User: Here is the target, the ribosome assembly RNA-binding protein YhbY from Legionellales: MNKEQLLQLKKNAHHLKPVILIGQKGLSDAVMNETDVALNAHECIKVKVSGCERDERPMIINTLCESLNATLIDTIGHIAVIYRKNDKKSR

And the starting nanobody: QVQLQESGGGLVQPGGSLRLSCAASGLISSIKSMGWFRQAPGKEREFVAMITTRFGPTDYADSVKGRFTISRDNGKNTVYLQMDSLKPEDTAVYYCAAAPTVRVGYRRVSRFDSWGQGTQVTVSS

Predicted structure:
């Protein structure tokens, strides 16, 4: 991803609503599957982690991104914006 | 079911080093996170470190940051805790723990499903 694409993704991110909510059960199979589907459909999505300590949130988001081969684009309070290009959608 | 076996504990002088190992067996494909907790006499079992997936994110208790390093082998069935610059306050039984996912509140004992029997670490002059 080049610098121009990254800047455009960041500009558009504040218009997105949270798509994935991660609660007390954490990175369950259901959450992982839902996030995978959302990344395939939208490529760029918001993820909110509720009920965690402040220093736990980066760990949870980084684990999610590593597991799904996604990129953390930005963090806006409790919201992480993550991106994964879907090559089947683009030429 | 997952079985965990710790090793590497012992007696060491302040400033010394130890390396703990935790070998997992049984249904190891179900493990998504592994960590270390410790319990000093008369105290509650407390979080020390956690590692997710191979080469994945790690987290440490503030009291051990910069002195302890958690790592995994390439086979994903053994986790290590390298403990450097040991202090008498590190004296405790160290327990290995494993979970099938990364839960919110993962620094709590209740967030881990499988436990080893513990290995004693004693730091004394």
């Amino acid at each position: 991803m080049n610098k121009e694409q990254l800047l455009q993704l960041k500009k558009n991110a504040h218009h997105l609503k949270p798509v994935i909510l991660i609660g007390q059960k954490g990175l369950s199979d259901a959450v992982m599957n839902e996030t995978d589907v959302a990344l395939n459909a939208h490529e760029c999505i918001k993820v909110k982690v509720s009920g965690c300590e402040r220093d736990e949130r980066p760990m949870i988001i980084n684990t999610l991104c590593e597991s799904l081969n996604a990129t953390l684009i930005d963090t806006i309070g409790h919201i992480a914006v993550i991106y994964r290009k879907n090559d089947k959608k683009s030429r | 079911q997952v079985q965990l076996q710790e090793s590497g504990g012992g007696l060491v002088q302040p400033g010394g080093s130890l390396r703990l190992s935790c070998a997992a067996s049984g249904l190891i494909s179900s493990i998504k996170s592994m960590g270390w907790f410790r319990q000093a006499p008369g105290k509650e079992r407390e979080f020390v470190a956690m590692i997710t997936t191979r080469f994945g994110p790690t987290d440490y208790a503030d009291s051990v940051k910069g002195r302890f390093t958690i790592s995994r082998d390439n086979g994903k069935n053994t986790v290590y805790l390298q403990m450097d610059s040991l202090k008498p306050e590190d004296t405790a039984v160290y327990y290995c723990a494993a979970a099938p996912t990364v839960r919110v509140g993962y620094r709590r004992v209740s967030r881990f499903d499988s436990w080893g029997q513990g290995t004693q670490v004693t730091v004394s002059s």

Where do they meet?

Expert: Numbering each chain sequentially, the site spans the target's Gly23–Ser28 loop, its Ser50–Asp55 stretch and the helix from Glu56 to Ser67. The nanobody's CDR2 lies against the helix, while CDR3 reaches both loops and the helix's start. All structures and outcomes here are computed, and none is confirmed by experiment.

User: What do the nanobody replacements Phe55→Val, Gly56→Thr and Val104→Pro do?

Expert: They give a better predicted binder. In CDR2, Phe55 only grazes target Glu66, whereas Val55 packs against Glu66 and Ser67. Thr56 adds side-chain and backbone hydrogen bonds to Glu66, where glycine has no steady contact. In CDR3, Pro104 keeps target Gly23, Gly51 and Cys52 and trades Gln24 for Ile60, perhaps also stiffening the loop. The credit cannot be divided, and all three enter the running best.

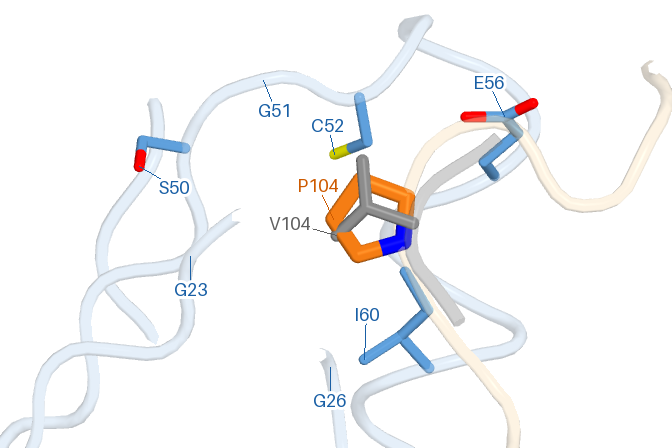
Val104→Pro near target Gly23, Gly51, Cys52 and Ile60, with the old side chain gray, the new orange and target residues blue. Throughout, dashed lines are the polar contacts of just the one model drawn; only those that persist from model to model count as bonds in the text.

User: What about Arg103→Lys with Gly105→Asp?

Expert: The pair is predicted to be strongly deleterious, leaving no reliable pose. Arg103 normally rests on target Gln24 and Lys25, and Gly105's backbone hydrogen-bonds to target Glu56. Aspartate may crowd and repel that glutamate.

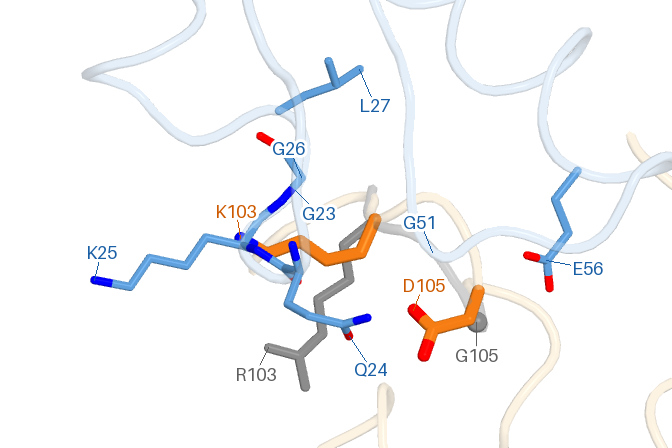
Arg103→Lys and Gly105→Asp laid onto the earlier pose, near target Gln24, Lys25 and Glu56.

User: And Thr56→Arg, Gly105→Thr and Tyr106→Trp?

Expert: This is a far poorer predicted binder, with uncertain placement. Arginine could pair with target Glu66, but it displaces a threonine already bonded there. The other replacements add bulk where Gly105 meets target Glu56 and Tyr106 covers Glu56, Met59 and Ile60.

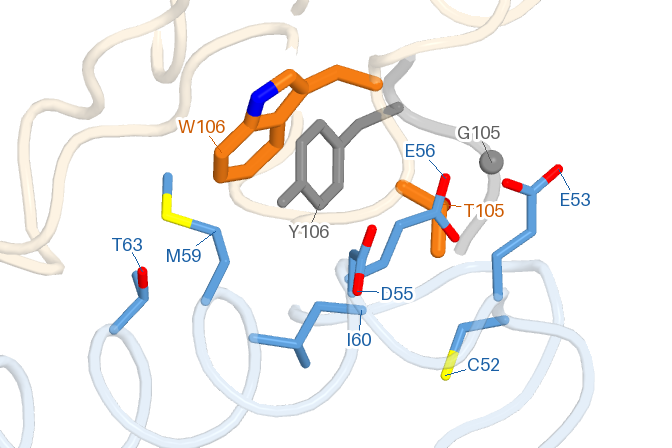
Gly105→Thr and Tyr106→Trp laid onto the earlier pose, near target Glu56, Met59 and Ile60.

User: How do Val55→Lys and Pro57→Ser fare?

Expert: They are predicted to be highly deleterious, and no dependable pose emerges. Val55 packs on target Glu66 and Ser67, and Pro57 on Met59, Asn62 and Thr63. Flexible, polar substitutes may fit this helix face less snugly.

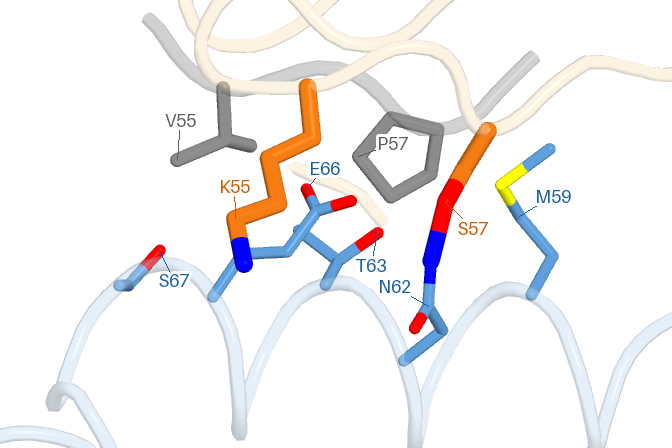
Pro57→Ser and Val55→Lys near target Met59, Thr63 and Glu66.

User: Suppose we combine Met50→Ser, Thr56→Tyr and Val102→Thr.

Expert: That makes a much poorer predicted binder, which cannot be placed reliably. Serine shortens the side chain touching target Met59, and tyrosine removes the threonine bonded to Glu66. Val102 bonds to target Leu27 through the backbone, which threonine could in principle preserve.

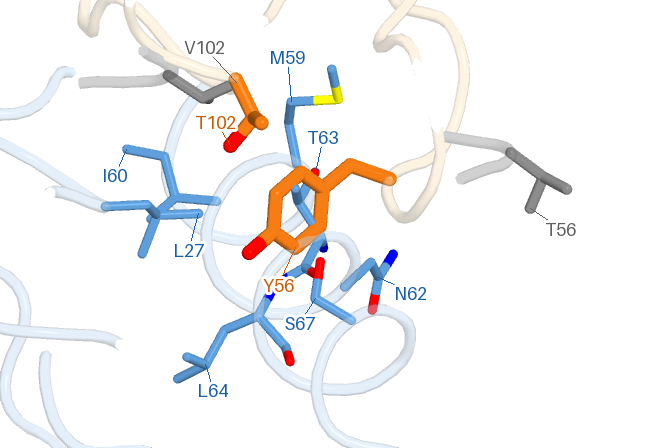
Thr56→Tyr and Val102→Thr laid onto the earlier pose, near target Leu27, Asn62 and Thr63.

User: What follows from Arg103→Thr, Pro104→Tyr and Gly105→Arg?

Expert: The combination is predicted to be severely deleterious, with the pose unresolved. Pro104 nestles among target Gly23, Gly51, Cys52 and Ile60, beside Gly105. Large residues probably overfill that space, while Arg103's packing is disturbed too.

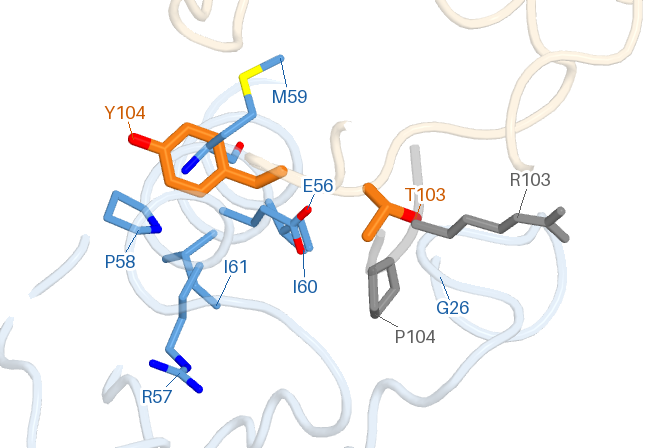
Pro104→Tyr and Arg103→Thr laid onto the earlier pose, near target Gly26, Glu56 and Ile60.

User: And Gly105→Ser with Tyr106→Gly?

Expert: It is a far poorer predicted binder, without a trustworthy pose. The ring covering target Met59 and Ile60 disappears, and serine may restrict the backbone shape that reaches Glu56.

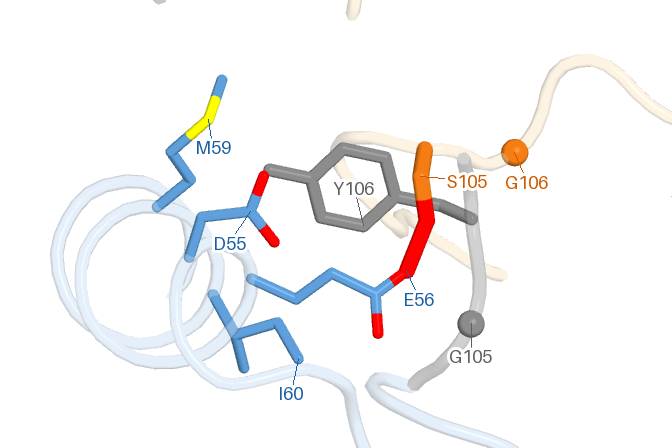
Tyr106→Gly and Gly105→Ser near target Glu56, Met59 and Ile60.

User: What about Tyr106→Phe and Arg111→Lys?

Expert: These are predicted to be strongly deleterious, and placement is again uncertain. Phenylalanine retains the ring that packs on the target helix, and Arg111 has no steady contact at this stage, so the contacts do not explain it.

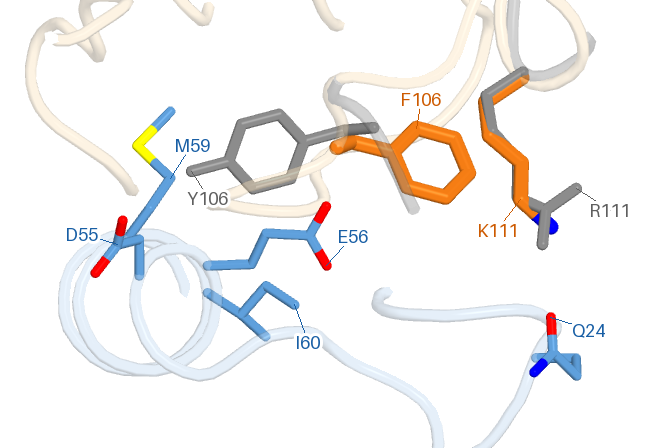
Tyr106→Phe and Arg111→Lys laid onto the earlier pose, near target Gln24, Glu56 and Met59.

User: How about Pro57→Trp with Gly105→Pro?

Expert: The variant is a much poorer predicted binder and finds no convincing pose. Tryptophan may be too big for Pro57's seat on the target helix. Proline at 105 lacks the amide hydrogen that a backbone needs to donate a bond to target Glu56.

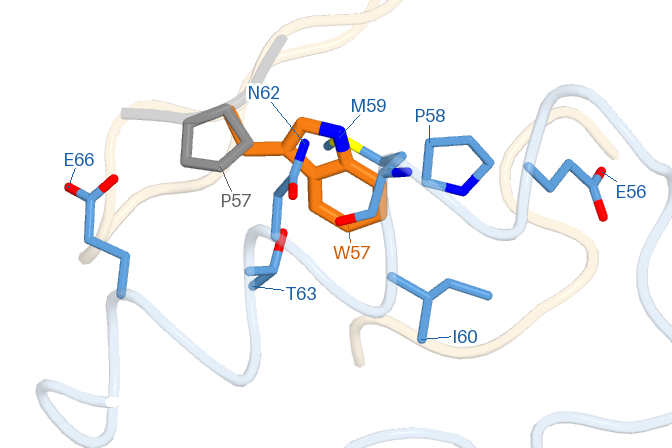
Pro57→Trp laid onto the earlier pose, near target Met59, Asn62 and Thr63.

User: What do Thr52→Val and Thr101→Val do?

Expert: Together they are predicted to be beneficial. Each swaps a hydroxyl for a methyl while keeping the shape. Val52 retains target Thr63 and adds Met59. Val101 gives up a hydrogen bond to target Leu27's backbone and packs on that residue, as Val102 now does too. Nanobody Asp62 also no longer sits close to the like-charged target Asp55. Better nonpolar packing plausibly helps, and both replacements join the running best.

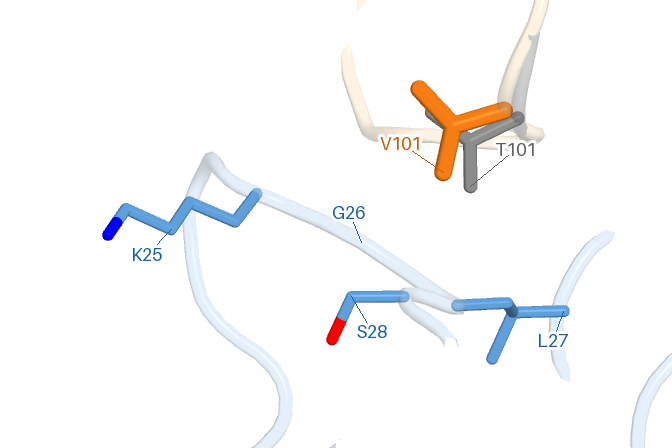
Thr101→Val near target Lys25, Gly26, Leu27 and Ser28.

User: And Met50→Leu with Tyr106→Asp?

Expert: This is a far poorer predicted binder, lacking a credible pose. Both original residues touch target Met59. Leucine stays nonpolar, but aspartate replaces a ring with negative charge beside target Glu56, a likely mismatch.

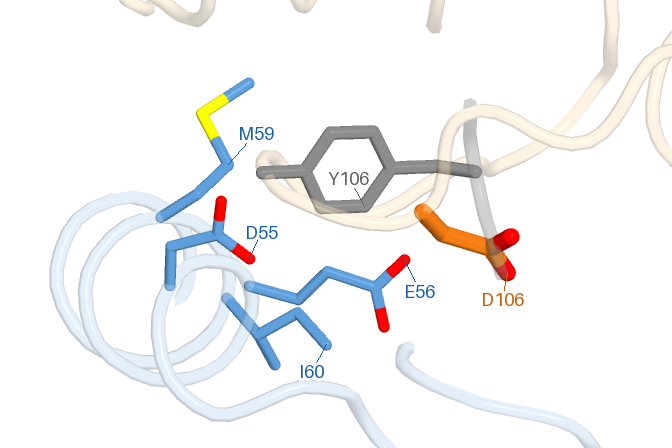
Tyr106→Asp laid onto the earlier pose, near target Asp55, Glu56 and Met59.

User: What happens with Arg103→Gln and Gly105→Leu?

Expert: They are predicted to be highly deleterious. Gln103 only brushes target Lys25, on which arginine packs. Leu105 reaches target Gly26 and Ile60 but loses the Glu56 bond. Pro104 leaves Ile60, and Arg111 loses the hydrogen bond it makes to target Gln24 in the running best, suggesting a displaced loop.

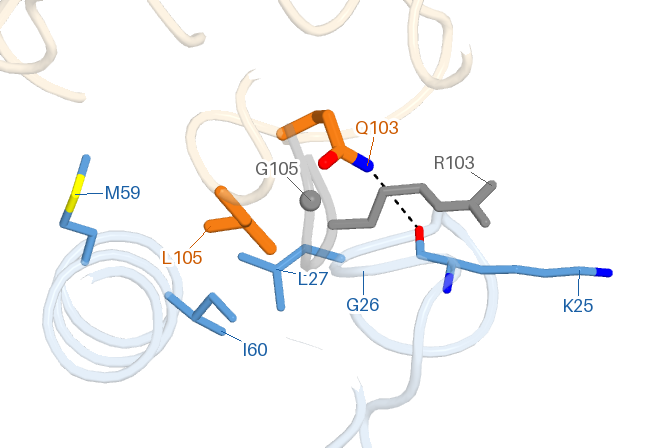
Arg103→Gln and Gly105→Leu near target Lys25, Gly26 and Ile60, with the old binder laid onto the new pose.

User: And Val102→Leu, Pro104→Glu and Tyr106→Leu?

Expert: The result is a much poorer predicted binder, with no settled pose. Val102's fit against target Leu27 and Tyr106's against the helix are both altered, and glutamate may bury a charge near target Cys52 and Ile60.

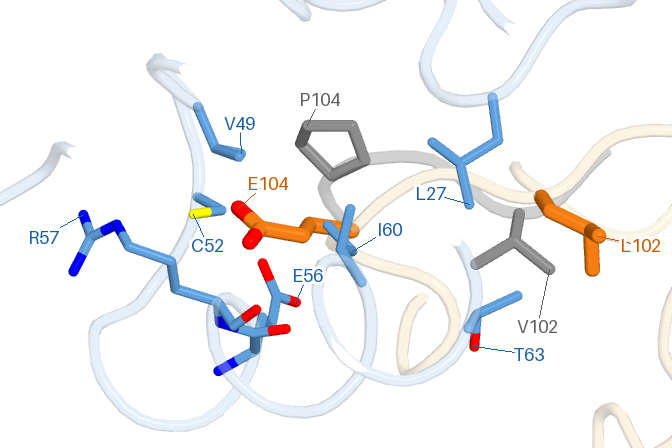
Pro104→Glu and Val102→Leu laid onto the earlier pose, near target Leu27, Cys52 and Ile60.

User: What of Arg54→Gly, Thr56→Ser and Gly105→Arg?

Expert: The set is predicted to be severely deleterious. Position 54 has no steady contact either way. Salt bridges form from Arg105 to target Asp55 and from Lys32 to target Asp29, but Gly105's backbone bond and Thr56's hold on target Glu66 vanish. Val52, Pro57 and Arg111 also lose contacts, so the new charge pairs apparently cannot compensate.

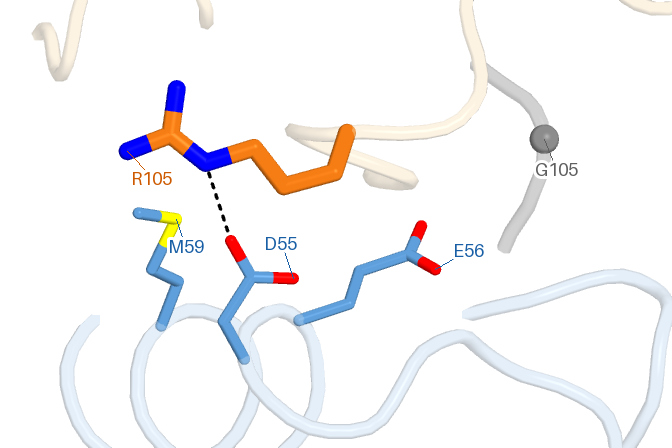
Gly105→Arg near target Asp55, Glu56 and Met59, with the old binder laid onto the new pose.

User: How do Ser33→Ala, Val109→Pro and Phe112→Tyr fare?

Expert: They make a better predicted binder and are carried into the running best. None of these CDR1 and CDR3 positions steadily touches the target, before or after. However, Val102 gains packing on target Met59 and Arg108 a salt bridge to target Glu53, so the effect may come through loop shape.

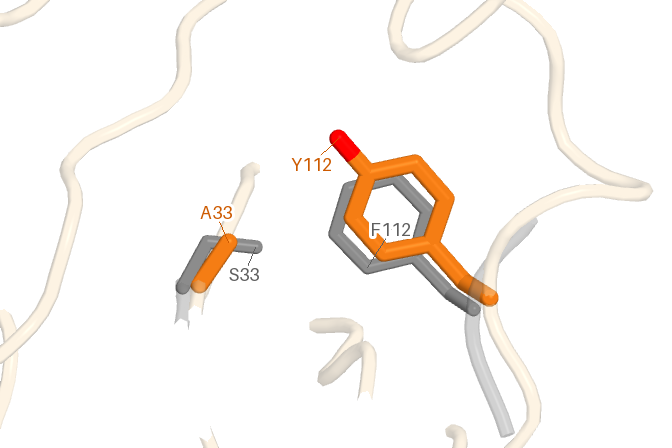
Ser33→Ala and Phe112→Tyr, with no target residue close enough to draw.

User: And Thr56→Ser, Pro57→Ser and Arg103→Tyr?

Expert: This is a poorer predicted binder. Ser56 keeps only the backbone bond to target Glu66. Ser57 retains target Met59 and hydrogen-bonds to Thr63, but loses packing on Asn62 and Thr63. Tyr103 still rests on target Lys25. Val101 and Arg107 gain contacts, while those just gained by Val102 and Arg108 go. Thinner CDR2 packing may contribute.

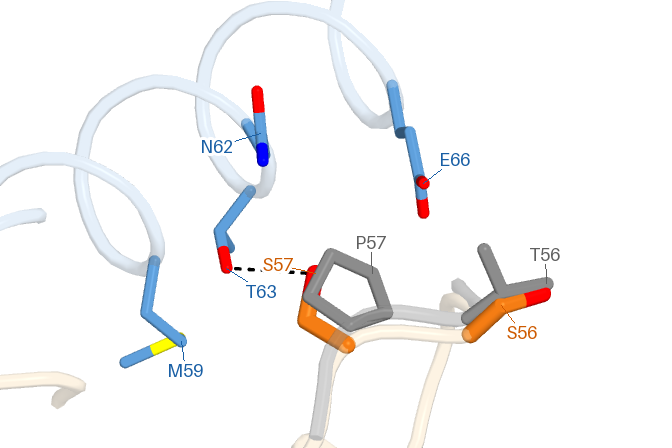
Pro57→Ser and Thr56→Ser near target Met59, Asn62, Thr63 and Glu66.

User: What about Pro104→Leu with Arg111→Gln?

Expert: The pair is predicted to be strongly deleterious. Leu104 reaches target Ile22 and Val49 but leaves Gly51, and Gln111 drops the bond to target Gln24. Val102 loses target Met59, although Val55 and Arg107 gain contacts. Proline's rigidity or arginine's bond may matter more than the added reach.

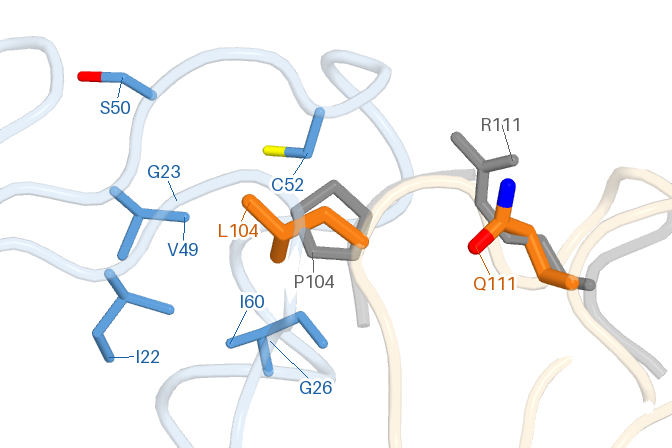
Pro104→Leu and Arg111→Gln near target Ile22, Gly23, Val49 and Ile60.

User: Which design is best overall, and what does this target want?

Expert: The best carries Ser33→Ala, Thr52→Val, Phe55→Val, Gly56→Thr, Thr101→Val, Val104→Pro, Val109→Pro and Phe112→Tyr. It is a far better predicted binder than the start, with a confidently modelled interface.

Its sequence is: QVQLQESGGGLVQPGGSLRLSCAASGLISSIKAMGWFRQAPGKEREFVAMIVTRVTPTDYADSVKGRFTISRDNGKNTVYLQMDSLKPEDTAVYYCAAAPVVRPGYRRPSRYDSWGQGTQVTVSS

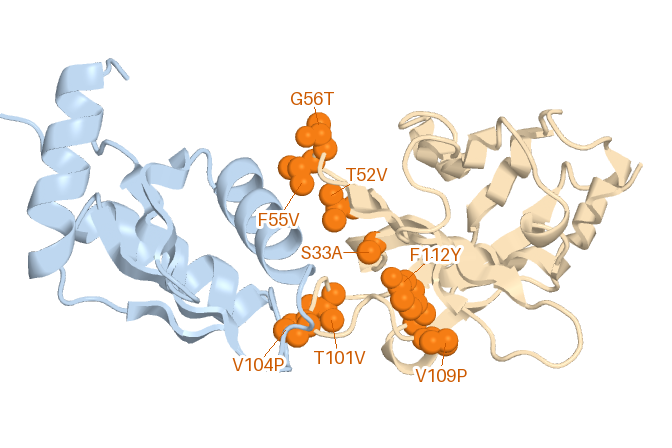
The final complex, with the target pale blue, the binder pale orange and side chains differing from the start as orange spheres.

Expert: Along the target helix, the predictions favor nonpolar Met50, Val52, Val55 and Pro57, with Thr56 hydrogen-bonding to target Glu66. In CDR3 they favor valines at 101 and 102 against target Leu27, compact Pro104 near Cys52 and Ile60, Gly105 bonded to Glu56, and Tyr106 over Glu56 and Met59. Arginines at 103, 108 and 111 supply long side chains that reach target Lys25, Glu53 and Gln24, respectively.

The predictions argue against bulk or charge at 104, any side chain at 105, and replacing Thr56, Pro57 or Tyr106. Every variant combines replacements, so these preferences for individual positions remain inferences.